Student: The target is archaeal elongation factor 1-beta.

Target sequence: MCVQSVVLRDHKGGMIMGDVAVHVRIMPESTDVDMNAVLEKVKEILGDKLKNAEIKPFVFGLKVVEAIFVVPDEEGVLDQEVEKLSKINGIQNVEVLEVSLV

Starting binder: NEFNKILEKIFKKYYKYLRKAAKKAAAKAGGGGAQQQQQQQAQAALEQITPMYKIAKKIIDKAMKNGNEAEAKSIIKELQSYFAKYLRSIL

Tutor: All structures and outcomes here come from computation, not from binding measurements.

Student: The first design makes swaps Q37R and Y86K. Binder Gln37, in helix 2, has no lasting target contact, and Tyr86, in helix 3, grazes the target's strand residue Glu95. What happens?

Tutor: It is predicted to bind better and becomes the template, the design that new swaps build on and are compared with. Lys86 forms a salt bridge with Glu95, while Arg37 makes no lasting contact. Charge pairing is the likely gain, though neither swap is tested alone.

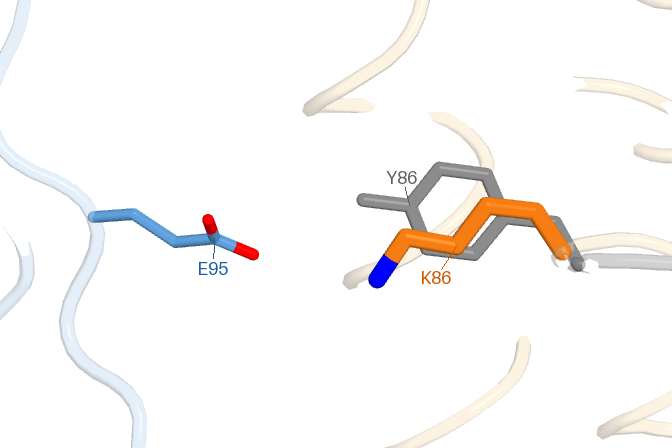
Y86K beside target Glu95, with the old side chain gray, the new one orange and target residues blue. Only one of the repeated predictions is pictured each time, with dashes for its possible hydrogen bonds; only those that persist from model to model count as bonds in the text.

Student: What about P51A with M52V, in helix 2? Pro51 rests against target Gln92 and Asn93, and Met52 against target Met27, Phe58 and Phe60.

Tutor: Computed binding is about unchanged, so the template stays. Ala51 keeps Asn93, and Val52 keeps Met27 and Phe60. These smaller nonpolar side chains apparently cover enough of the surface.

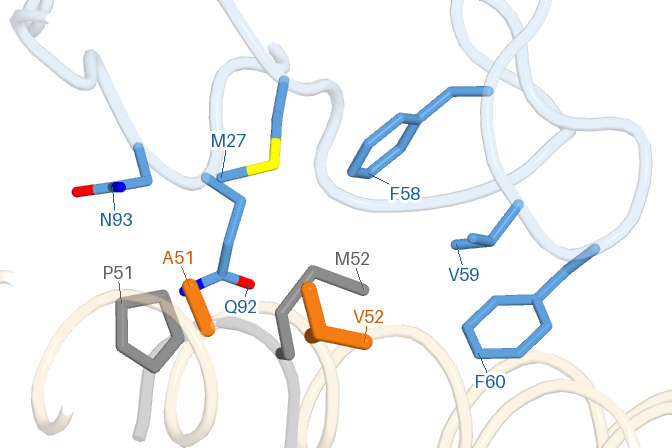
P51A and M52V near target Met27, Phe58, Phe60, Gln92 and Asn93.

Student: And K62H with Y82F? Lys62, in helix 2, pairs with the target's loop residue Asp32, while Tyr82, in helix 3, brushes target Phe58.

Tutor: The predicted effect is strongly negative, and no reliable pose emerges. Histidine is mostly uncharged and phenylalanine lacks tyrosine's hydroxyl, but this pair cannot show which loss matters.

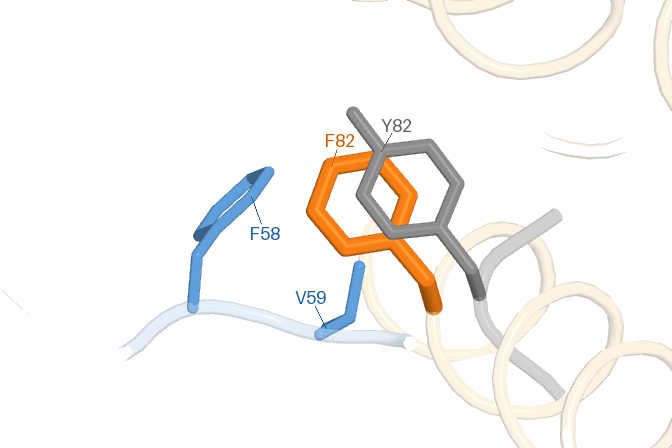
Y82F near target Phe58 and Val59.

Student: Ile59, in helix 2, leans on the target's loop residue Phe60. What does I59Q do?

Tutor: It makes little predicted difference and is not kept. Gln59 still meets the ring, and binder Lys62 gains a hydrogen bond to target Thr31. Glutamine's methylene groups may supply enough nonpolar contact.

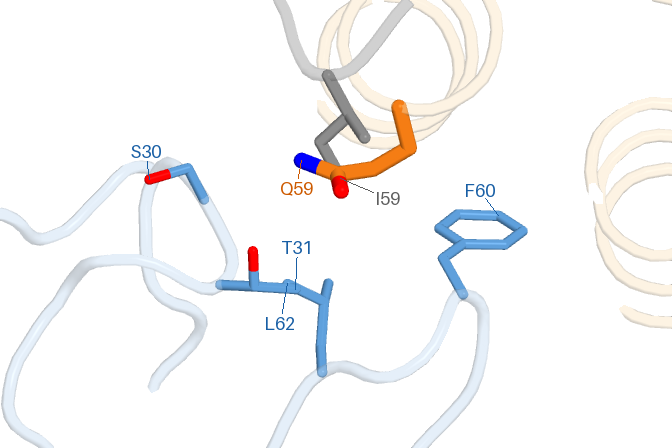
I59Q near target Thr31, Phe60 and Leu62.

Student: How does Q48H fare? Gln48, in helix 2, hydrogen-bonds to target Asn93 and lies against Glu95 on the same strand.

Tutor: The design is predicted to bind more weakly, and its placement is uncertain. A rigid imidazole may not reproduce the reach and bonding geometry of glutamine's amide.

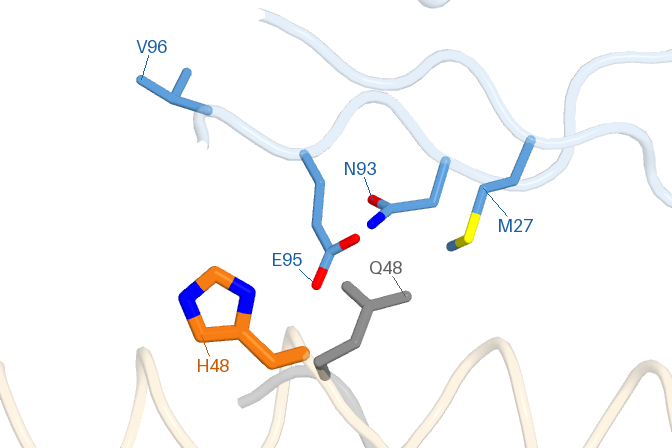
Q48H beside target Asn93 and Glu95.

Student: Suppose M52L joins I75M. Met52 touches target Met27, Phe58 and Phe60, and Ile75, in helix 3, also touches Phe60.

Tutor: Computed binding goes down sharply, leaving no trustworthy pose. Both replacements are hydrophobic, so shape probably matters around Phe60, though either swap could be responsible.

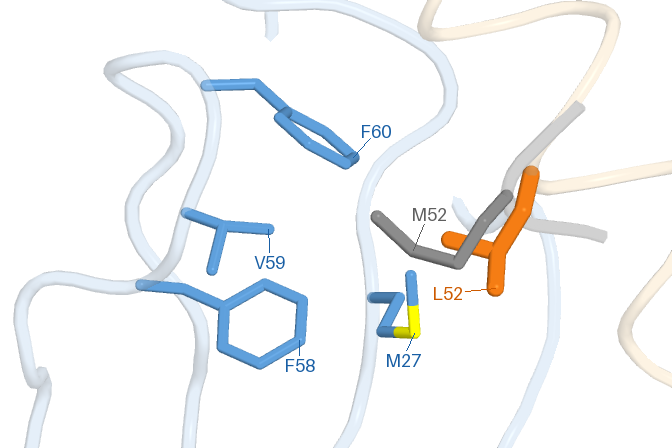
M52L near target Met27, Phe58 and Phe60.

Student: What of I55F? Ile55, in helix 2, nestles against target Phe60, Leu62 and Gln92.

Tutor: It is predicted to bind far worse, with no dependable placement. An aromatic ring is probably too bulky for the space among those residues.

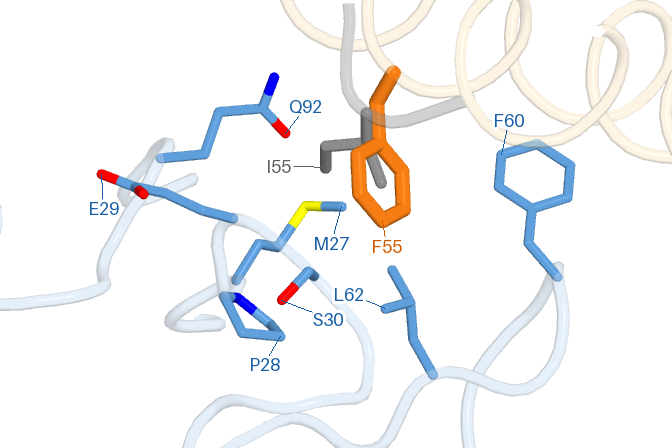
I55F amid target Met27, Phe60, Leu62 and Gln92.

Student: Next comes M52I with K58N, both in helix 2. Met52 sits against target Met27, Phe58 and Phe60, while binder Lys58 skims target Glu29 and Gln92.

Tutor: The pair is predicted to destabilize the complex, and the pose is unresolved. Asparagine gives up reach and charge near Glu29, which may hurt. Isoleucine could also fit poorly, but branching alone is an unlikely cause, since valine is tolerated there alongside P51A.

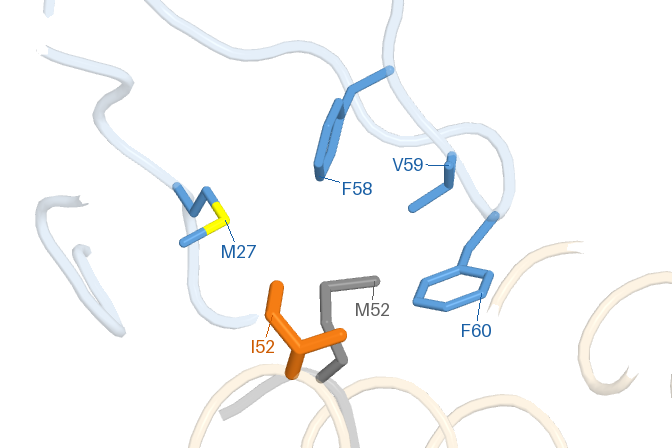
M52I near target Met27, Phe58 and Phe60.

Student: Does K62R matter, given Lys62's salt bridge to target Asp32?

Tutor: Predicted binding holds level, so lysine stays. Arg62 preserves the bridge and hydrogen-bonds to target Thr31, while binder Ile55 loses touch with Phe60. The gain and loss may cancel.

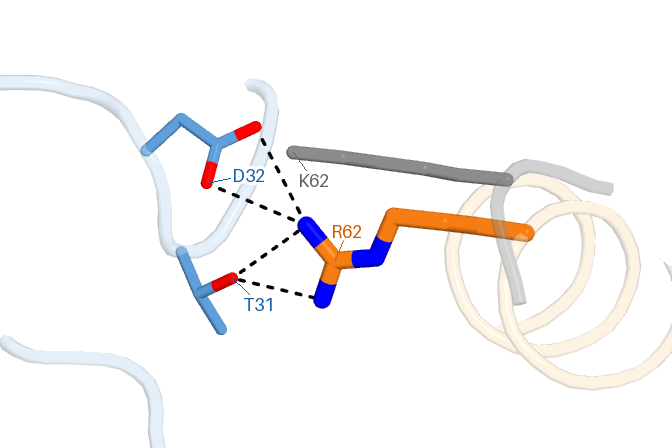
K62R beside target Thr31 and Asp32.

Student: And E78D with Y82K, in helix 3? Glu78 lies against target Phe60 and hydrogen-bonds to its backbone, and Tyr82 grazes target Phe58.

Tutor: This design is predicted to bind much more weakly and has no convincing pose. Aspartate may be too short to reach the backbone, and lysine removes an aromatic ring. Their effects cannot be separated.

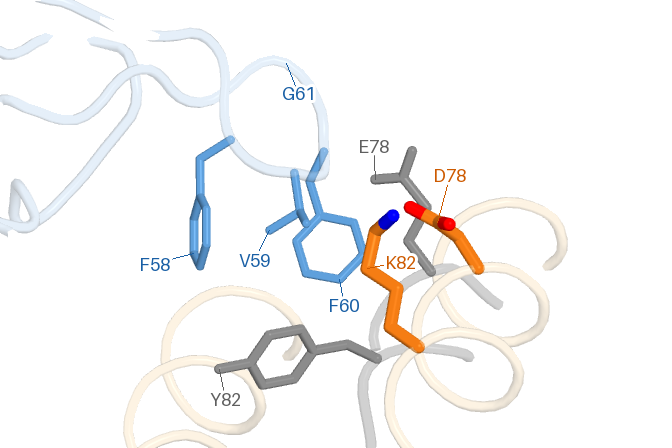
E78D and Y82K near target Phe58, Val59 and Phe60.

Student: How about A56S with K62E? Ala56, in helix 2, touches target Phe60, and Lys62 bridges to target Asp32.

Tutor: The predicted effect is roughly neutral, and the template stands. Ser56 still meets Phe60, Glu62 has no stable partner, and binder Pro51's backbone gains a hydrogen bond to target Gln92. The Asp32 bridge looks dispensable, at least in this pairing.

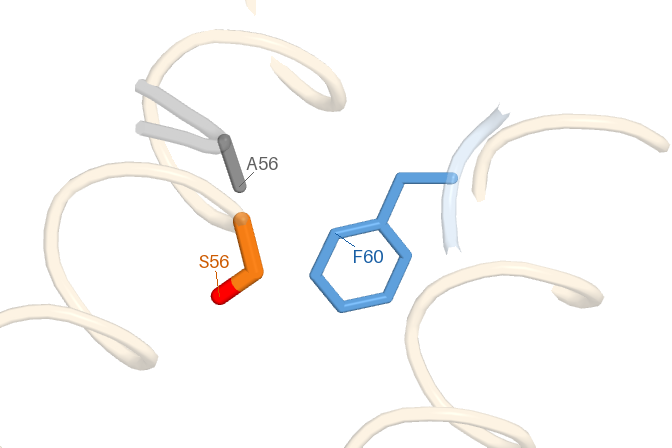
A56S beside target Phe60.

Student: What follows from K58G with E78Y? Binder Lys58 lightly contacts target Glu29 and Gln92, and Glu78 holds the backbone of Phe60.

Tutor: Computed binding drops steeply, and the binder cannot be placed reliably. Glycine tends to weaken helices, and tyrosine is a bulky substitute for a hydrogen-bonding carboxylate. Either or both could be responsible.

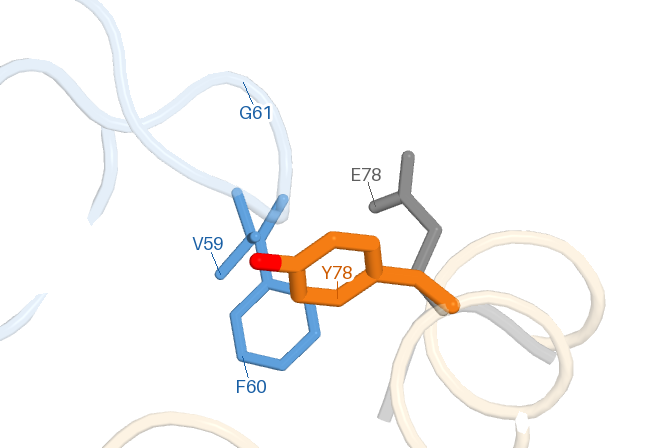
E78Y, laid onto the template's pose, near target Val59, Phe60 and Gly61.

Student: Glu71, in helix 3, has no persistent contact with the target. What does E71R do?

Tutor: It is predicted to stabilize the complex and becomes the template. Arg71 hydrogen-bonds to the backbone of target Phe60. Its long side chain can donate hydrogen bonds where glutamate cannot, probably giving another hold on this loop.

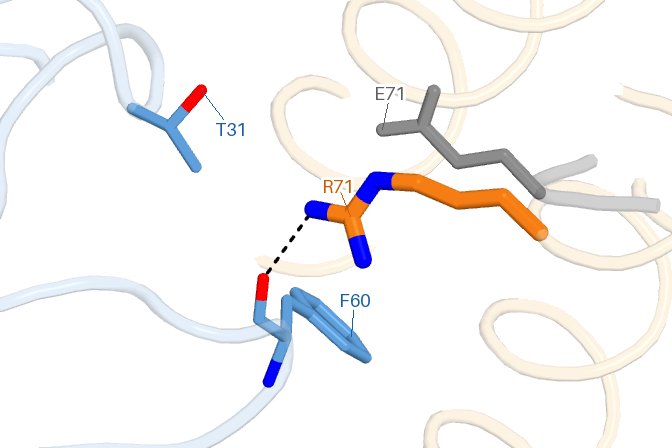
E71R near target Thr31 and Phe60.

Student: What about P51A with K57V, in helix 2? Pro51 now touches target Asn93, and Lys57 has no regular target partner.

Tutor: That is predicted to bind worse. Ala51 meets target Gln92 instead, and Val57 remains unengaged. Binder Tyr82 gains a hydrogen bond to Glu95, but Gln48 loses its bond to Asn93 and Ile55 leaves Phe60. The helix may shift, through either swap.

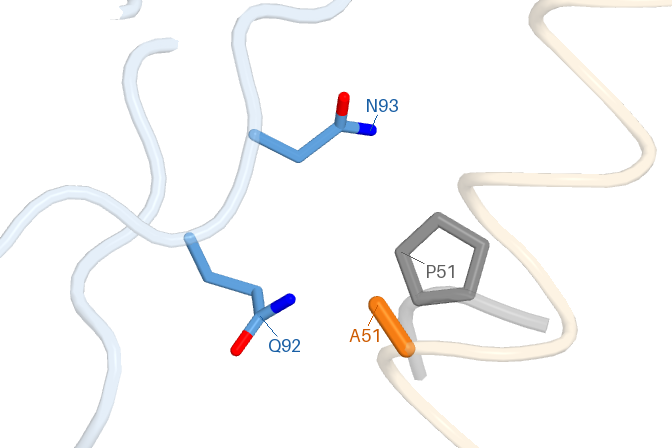
P51A beside target Gln92 and Asn93.

Student: And K58R with D61R, in helix 2? In this template, binder Lys58 forms a salt bridge with the target's loop residue Glu29, while Asp61 has no lasting contact.

Tutor: The design is predicted to bind much more tightly and takes over as the template. Arg58 lies against Glu29 and hydrogen-bonds to target Gln92, and binder Ile55 now reaches Glu29 too. Arginine's broad guanidinium may suit that site. Arg61 finds no fixed partner, but its charge could help near the acidic loop, so credit stays with the pair.

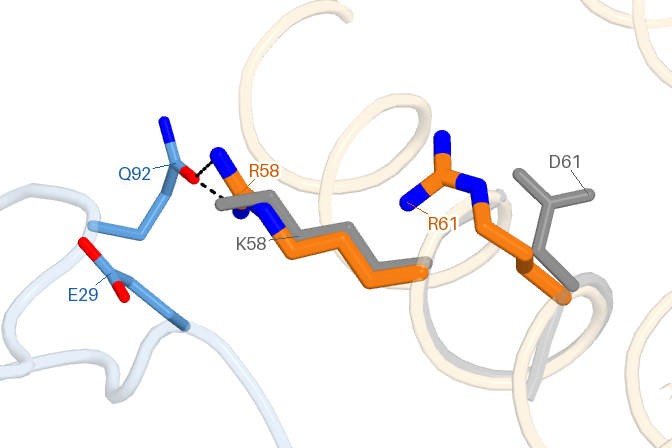
K58R and D61R near target Glu29 and Gln92.

Student: What does Y82F do alone, when Tyr82 only brushes target Phe58?

Tutor: Computed binding goes down a long way. Phe82 rests on target Val59, binder Gln48 switches its hydrogen bond from Asn93 to Glu95, and Ile55 loses target Met27. The hydroxyl seems important, although tyrosine's own contacts do not explain why.

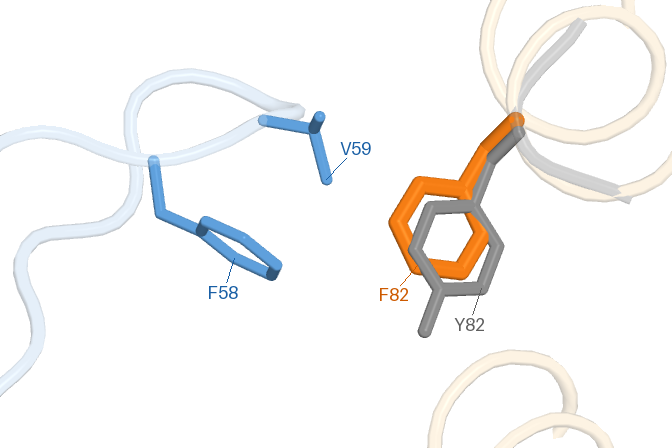
Y82F near target Phe58 and Val59.

Student: How do Q48T and P51A fare together? Gln48 bonds to target Asn93 and touches Glu95, and Pro51 touches Asn93.

Tutor: The predicted effect is negative. Thr48 still meets Glu95 and Ala51 meets Asn93, but the hydrogen bond disappears, and binder Ile55 loses target Met27 and Phe60. Threonine may be too short, though alanine could contribute.

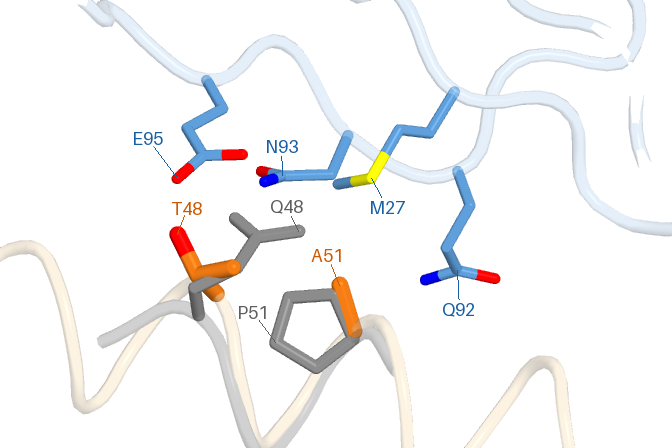
Q48T and P51A near target Gln92, Asn93 and Glu95.

Student: And Q48T with Y82F? Again Gln48 engages target Asn93 and Glu95, while Tyr82 grazes Phe58.

Tutor: This pair is predicted to bind far worse. Thr48 hydrogen-bonds to Glu95 instead of Asn93, Phe82 settles against Phe58, and binder Met52 gains target Met27. Y82F alone gives a large predicted loss, so it may account for much of this one.

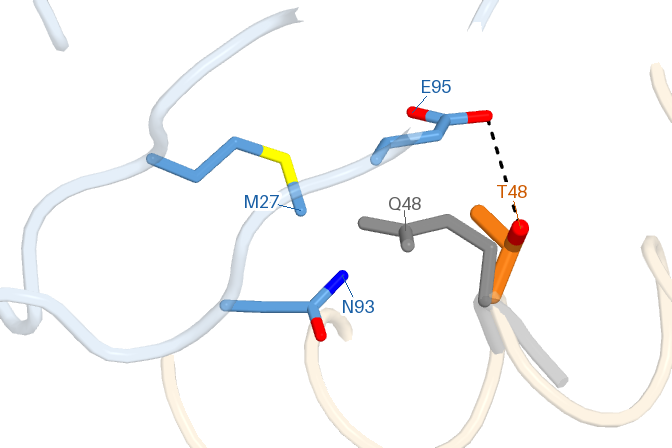
Q48T near target Asn93 and Glu95.

Student: Which design comes out best overall?

Tutor: The one carrying Q37R, K58R, D61R, E71R and Y86K. It is predicted to bind far better than the start, with a confidently modelled interface.

Final binder: NEFNKILEKIFKKYYKYLRKAAKKAAAKAGGGGAQQRQQQQAQAALEQITPMYKIAKRIIRKAMKNGNEARAKSIIKELQSYFAKKLRSIL

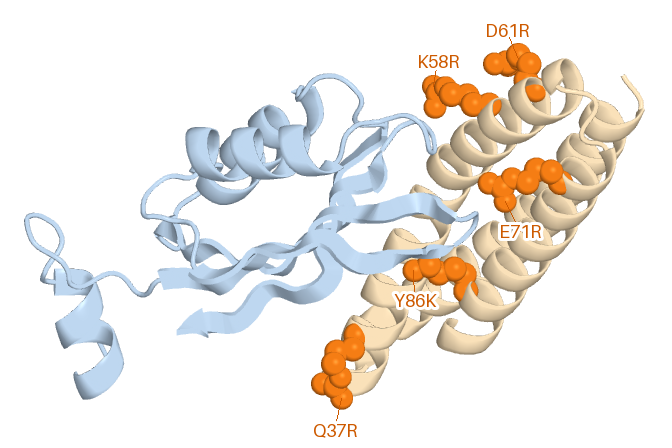
The final complex, with the target pale blue, the binder pale orange and changed side chains as orange spheres.

Student: So what does this target want from a binder?

Tutor: The predictions favor a largely nonpolar cradle for target Phe60, built from binder Met52, Ile55, Ala56, Ile59, Ile75 and Leu79, with Glu78 and Arg71 hydrogen-bonding to its backbone. Around that, they favor long polar side chains on the binder: Gln48 for target Asn93, Arg58 for Glu29 and Gln92, and Lys86 for Glu95. Binder positions 59 and 62 have some latitude.

They disfavor an aromatic ring at binder position 55, histidine at 48 and removing Tyr82's hydroxyl. Shortening Gln48 or replacing Glu78 also looks risky, though that evidence comes only from paired swaps.